Student: The target is the non-heme iron oxygenase ferredoxin subunit from Betaproteobacteria.

Target sequence: MNTNWTDLMPLTDSFEGEVVRVELANKNLAIYQINGKVYCTDNQCTHGNALLSDGVIDGYEIECPFHQGRFDIRDGRVMCDPAEKALKSYPILIKEDRIWVDLN

Starting binder: SEEEKNEALLRLLERLIEENRSHPRIQRRLLIYYRRQQAIMAIRNPAKREKPAERLRRKVALFMSIDSEHFSEEAKEEIRRLVQ

Predicted complex (target, then binder):
Amino acid sequence: MNTNWTDLMPLTDSFEGEVVRVELANKNLAIYQINGKVYCTDNQCTHGNALLSDGVIDGYEIECPFHQGRFDIRDGRVMCDPAEKALKSYPILIKEDRIWVDLN
Amino acid sequence: SEEEKNEALLRLLERLIEENRSHPRIQRRLLIYYRRQQAIMAIRNPAKREKPAERLRRKVALFMSIDSEHFSEEAKEEIRRLVQ
């Protein structure tokens, strides 16, 4: 059992079909809600200096705002060029109307 | 008012979609924003609608600034007024 969950944000601040940024001291995270489930990846696009929270959700894919690289939100895998390196994805826990993440 | 801003963004996106029919990449992005705006306006609880609506206006503004060559100065001014 991992007991080191990090409190990110109220669940009520995450909306269906939306991606939002959460900045921690050592991490910049993207939080998504799709079909009632919440997901988390690093927010930095692996292709360039763009934030995925500024991008566009299409189905289960997040598209980088500048170069149209796409990643699967559920596991961070690359879906198309020019992206070549996967995003790190993180487990999410919903507890007491808040979103928690496992950064370990 | 939030309702006036929501209607104004919807109308702006409709106009931009038509103006950009010959630009598939730009039109695709505009259509996604348009569908998102429609979904936000369908939220019945105003308290739940306000944050995603404000966030979408800012995202559209950023998109129009990144791809500014495809948008008139008038359209860019319109979106700036909506994010105030």

Tutor: Every structure and outcome here is predicted by a model, and no binding has been measured.

Student: Round 1 makes the binder mutations R36→Y, K51→L, R55→S and L62→R. What do the old residues touch?

Tutor: R36 meets target E16 and G17, K51 target D13 and F15, R55 target D13, E18 and V20, and L62 target D54. The variant scores far below the starting design, which remains our reference, the best so far. It has no reliable placement, perhaps because the salt bridges to D13 and E18 are removed together.

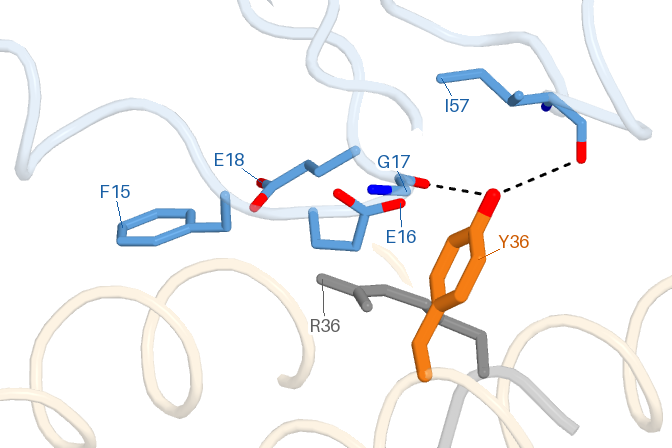
R36→Y near target E16, G17 and E18, with the old side chain gray, the new one orange and target residues blue. These views use one predicted model apiece and draw its polar contacts as dashes; the text counts only contacts that most of the models share.

Student: Round 2 is P52→V, where proline in helix 3 rests against target F15.

Tutor: This scores far above the reference and replaces it. Valine touches both F15 and E18 on the target, although binder K51 and R55 lose their bonds to target D13. It probably fits this surface better, and removing proline may also ease the helix.

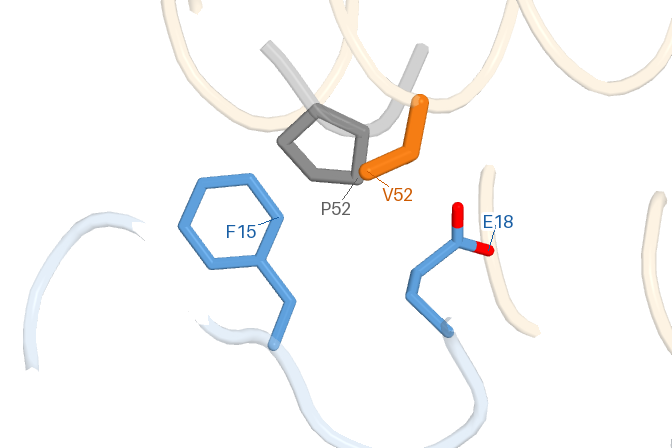
P52→V beside target F15 and E18.

Student: What about round 3, with R36→Q, I43→A, E50→R and D67→H?

Tutor: Only R36 has steady contacts, with target E16, G17 and, through a salt bridge, E18. The set scores far below the reference. Q36 hydrogen-bonds to the target's G17 backbone, A43 touches target F15, H67 grazes target Q68, and R50 finds no partner. These contacts don't single out a cause.

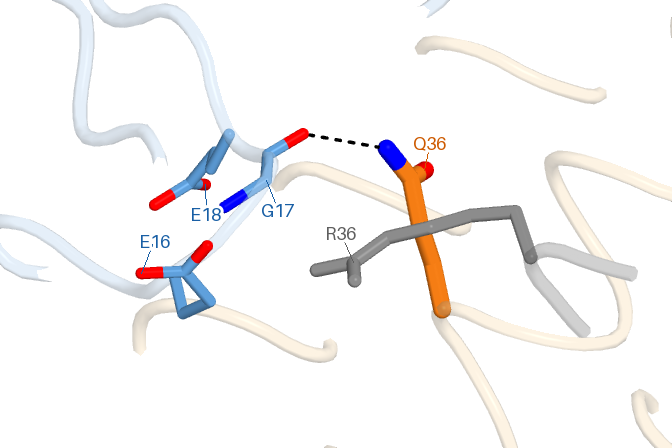
R36→Q with target E16, G17 and E18.

Student: Round 4 tries A39→L, at a helix 2 alanine with no lasting target contact.

Tutor: It scores below the reference. Leucine gains no steady contact either, so the contacts leave the drop unexplained.

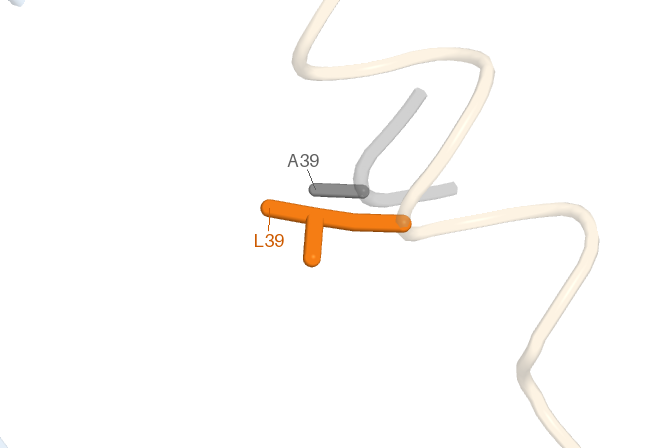
A39→L, with no target residue close enough to draw.

Student: Round 5 combines V52→L, K59→Q, L62→F and I66→L.

Tutor: Beforehand, V52 touches target F15 and E18, K59 bonds to the target backbone at S53 and G55, K59 and L62 lean on target D54, and I66 meets target F66. The result scores far below the reference. Both new leucines keep the old partners, but Q59 holds only G55, and F62 shifts to F66. Letting go of S53 and D54 may be the cost.

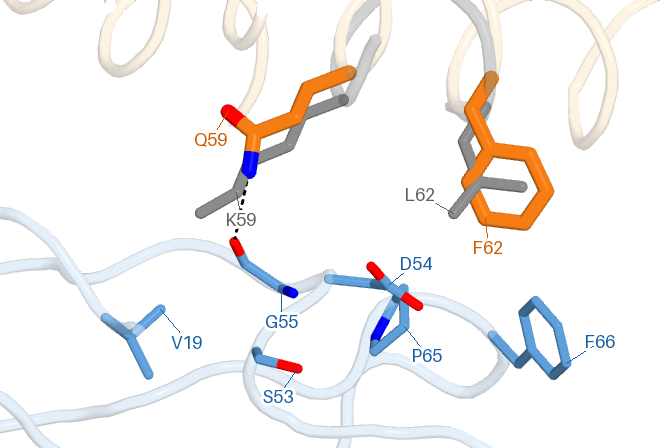
K59→Q and L62→F near target S53, D54, G55 and F66.

Student: And round 6, with R25→M, Y33→F, R55→K and L62→K?

Tutor: The old residues touch target Q68, V56, E18 and D54, respectively. Together the mutations score below the reference. All those partners remain, K55 adds a bond to the target's V19 backbone, and K62 forms a salt bridge with D54. The contacts don't explain the loss, and extra polar bonds clearly guarantee nothing.

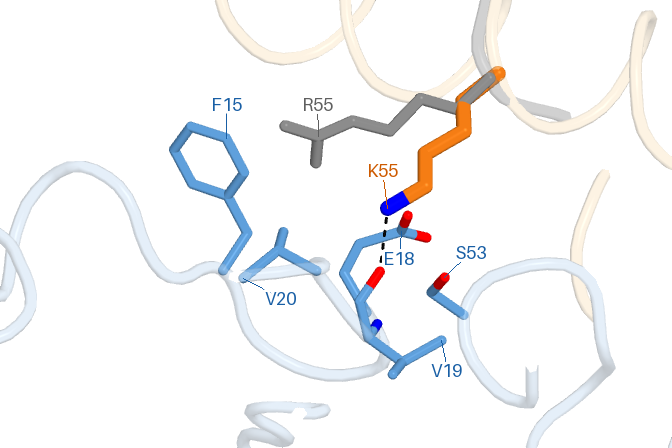
R55→K near target E18, V19 and V20.

Student: Round 7 brings V52→N, R55→V, L62→N and I66→M.

Tutor: These helix 3 residues cover target F15, E18, D54 and F66. This variant scores far below the reference, and the model cannot place it with confidence. Losing nonpolar packing along with R55's salt bridge to E18 is a plausible cause.

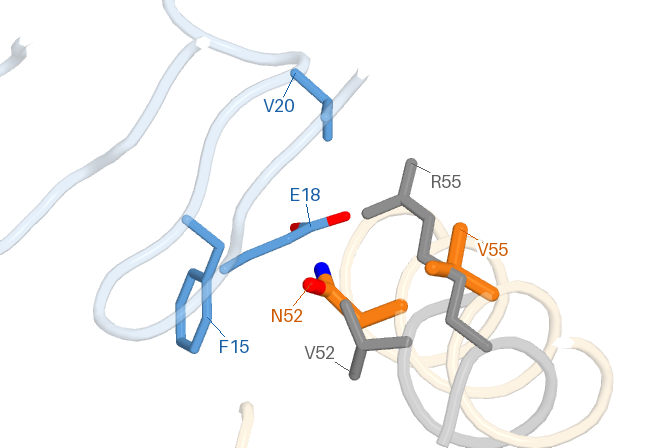
V52→N and R55→V with target F15, E18 and V20.

Student: Round 8 is R29→Y. The arginine lies against target V56 and pairs with target E63.

Tutor: Tyrosine scores below the reference. It touches both and hydrogen-bonds to E63, but cannot form a salt bridge. Binder R36 also loses its bridge to target E18, while binder K51 and R55 regain target D13. Arginine's flexible, positive side chain may suit this acidic area better.

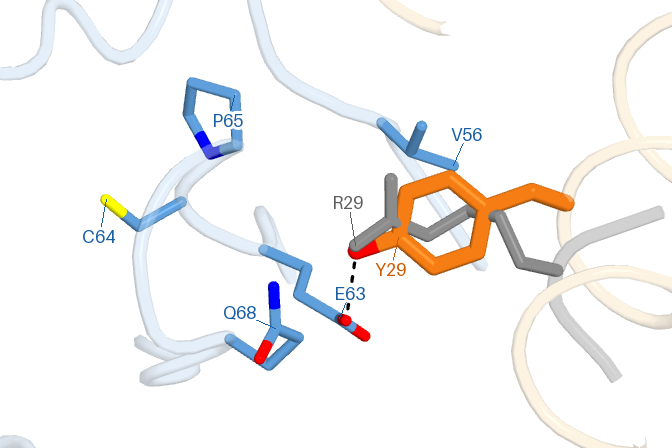
R29→Y near target V56 and E63.

Student: Round 9 makes L9→F, R36→Q, A39→L and K51→R.

Tutor: L9 and A39 have no steady partners, R36 contacts target E16, G17 and E18, and K51 touches target F15. The combination scores above the reference, and all four mutations carry forward. Q36 keeps E16 and G17, R51 forms a salt bridge with target D13, and F9 stays off the interface. L39 now packs around F15 with binder I40 and I43. That nonpolar cluster may help, but A39→L alone scores below its reference, so context seems to matter.

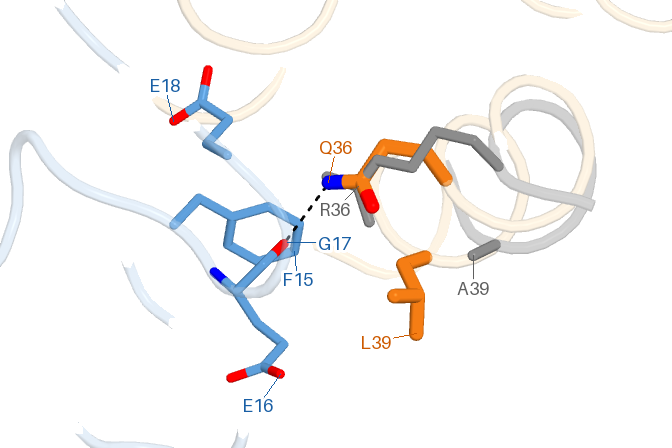
R36→Q and A39→L beside target F15, E16, G17 and E18.

Student: Round 10 tries R55→F. What does the arginine hold now?

Tutor: On the target, it bonds to the D13 backbone, pairs with E18 and touches V20. Phenylalanine scores far below the reference. Its ring lies against target E18 and V19 without either polar bond, suggesting that this site needs charge and hydrogen bonding more than bulk.

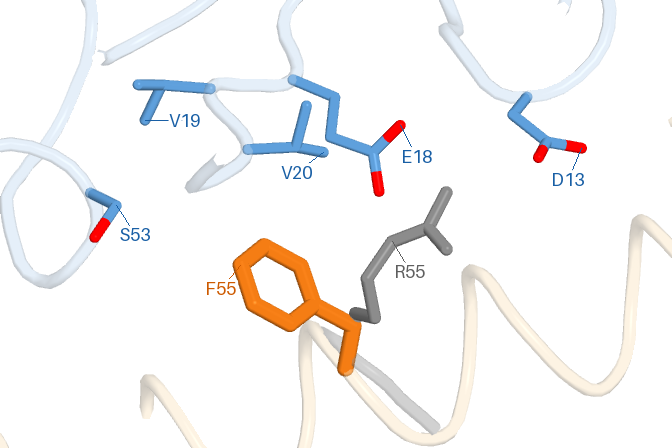
R55→F among target D13, E18, V19 and V20.

Student: In round 11, V52→W replaces the valine touching target F15 and E18.

Tutor: It scores about level with the reference, so valine stays. Tryptophan additionally reaches target D13, S14 and V20, while binder R55 trades its backbone bond from target D13 to V19. The wider contact may be offset by that rearrangement.

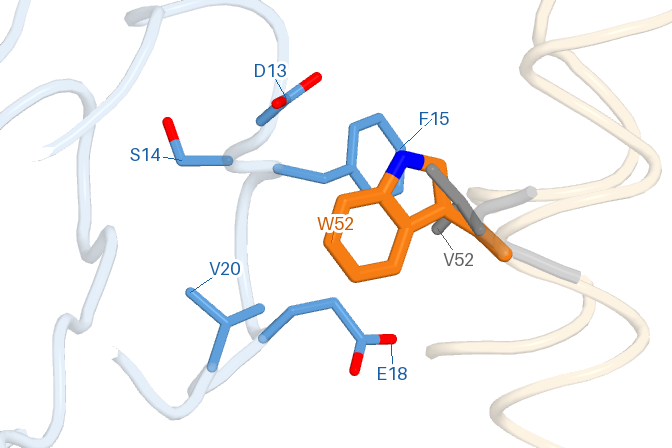
V52→W with target D13, S14, F15, E18 and V20.

Student: Round 12 joins V52→W to L39→Q, K48→T and E69→A.

Tutor: V52 sits as before, L39 touches target F15, K48 bonds to the target's T12 backbone, and E69 has no steady partner. This set scores below the reference. W52 spreads out again, Q39 keeps F15 and bonds to the target's E16 backbone, and T48 and A69 make no lasting contact. Since tryptophan alone is neutral, the lost T12 bond or a more polar neighbor for F15 could be responsible.

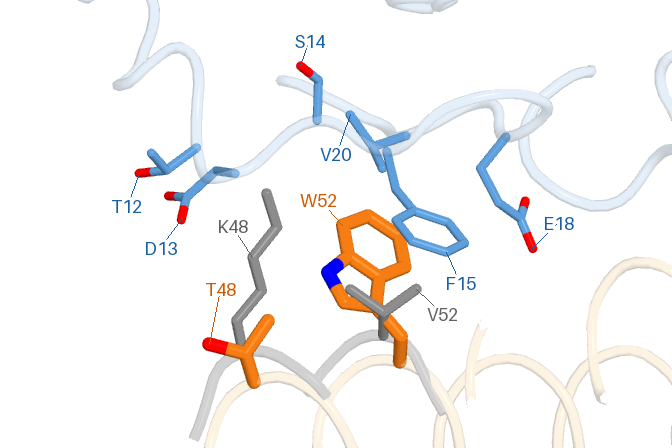
V52→W and K48→T near target T12, D13, F15 and E18.

Student: Round 13 is Y33→D, where tyrosine rests on target V56.

Tutor: Aspartate scores above the reference and is kept. It only brushes V56, and binder R29 loses its salt bridge to target E63, so the contacts don't account for the gain.

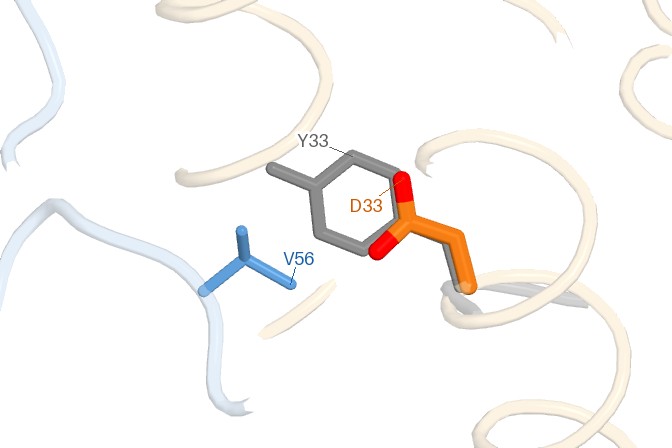
Y33→D beside target V56.

Student: Round 14 makes Q36→R. Glutamine bonds to the target's E16 backbone and touches its G17.

Tutor: Restoring arginine scores below the reference. It still touches G17, but its hydrogen bond moves to that residue's backbone, and the earlier salt bridge to target E18 doesn't return. In this background, the shorter glutamine seems to fit better.

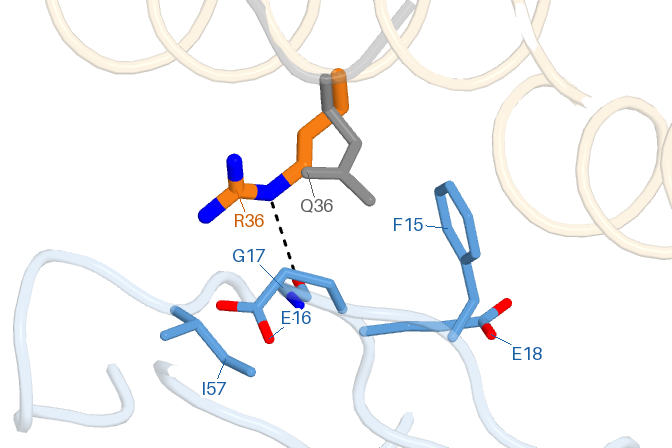
Q36→R near target E16, G17 and E18.

Student: How does V52→E fare in round 15, with valine currently against target F15?

Tutor: It scores below the reference. Glutamate keeps F15 but sits near the negative target E18. Binder R55 loses its bonds to target D13 and E18, although binder Q36 and K59 pick up E18. Charge repulsion probably disturbs this network.

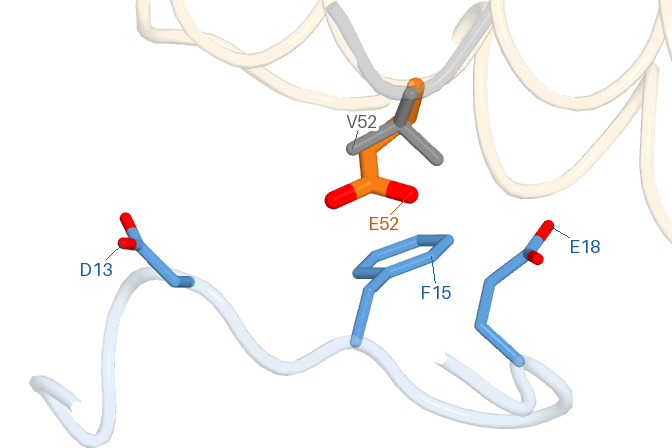
V52→E with target D13, F15 and E18.

Student: Round 16 tries R29→N, where arginine now just lies against target V56.

Tutor: The variant scores far below the reference, with no dependable binding arrangement predicted. Asparagine may be too short to cover V56, and like tyrosine it lacks the positive charge.

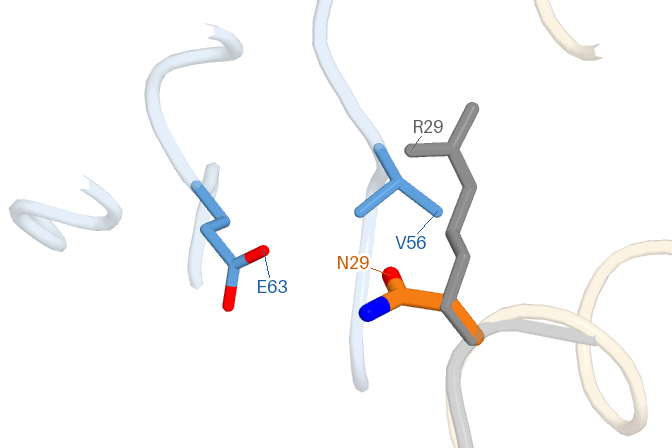
R29→N laid onto the earlier design's pose, near target V56 and E63.

Student: Which design is best overall?

Tutor: The round 13 design, carrying L9→F, Y33→D, R36→Q, A39→L, K51→R and P52→V. It scores far above the start, and its interface is predicted with confidence.

Final binder: SEEEKNEAFLRLLERLIEENRSHPRIQRRLLIDYRQQQLIMAIRNPAKRERVAERLRRKVALFMSIDSEHFSEEAKEEIRRLVQ

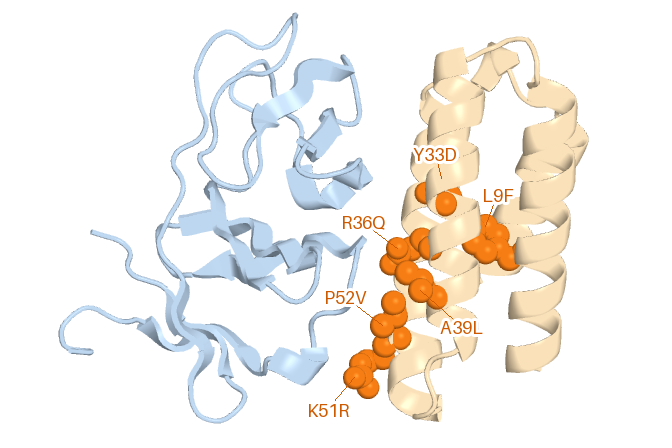
The final complex, with the target pale blue, the binder pale orange and side chains that differ from the start as orange spheres.

Student: So what does this target want from a binder?

Tutor: The predictions favor nonpolar side chains around target F15, supplied by binder L39, I40, I43 and V52, with the clearest evidence for valine. They also favor positive residues facing the target's acids: binder R55 at E18, R51 at D13, and R28, never varied, at D58.

Binder R29 and I32 cover target V56, and the long arginine appears important. Binder Q36, K48 and K59 hydrogen-bond to the target backbone, while L62 leans on target D54 and I66 on target P65 and F66.

On the binder, the predictions argue against proline or negative charge at 52, an aromatic ring in place of R55, and tyrosine or asparagine in place of R29. They also give no automatic reward for more contact: tryptophan at 52 touches more without scoring higher, while aspartate at 33 touches less and scores above tyrosine.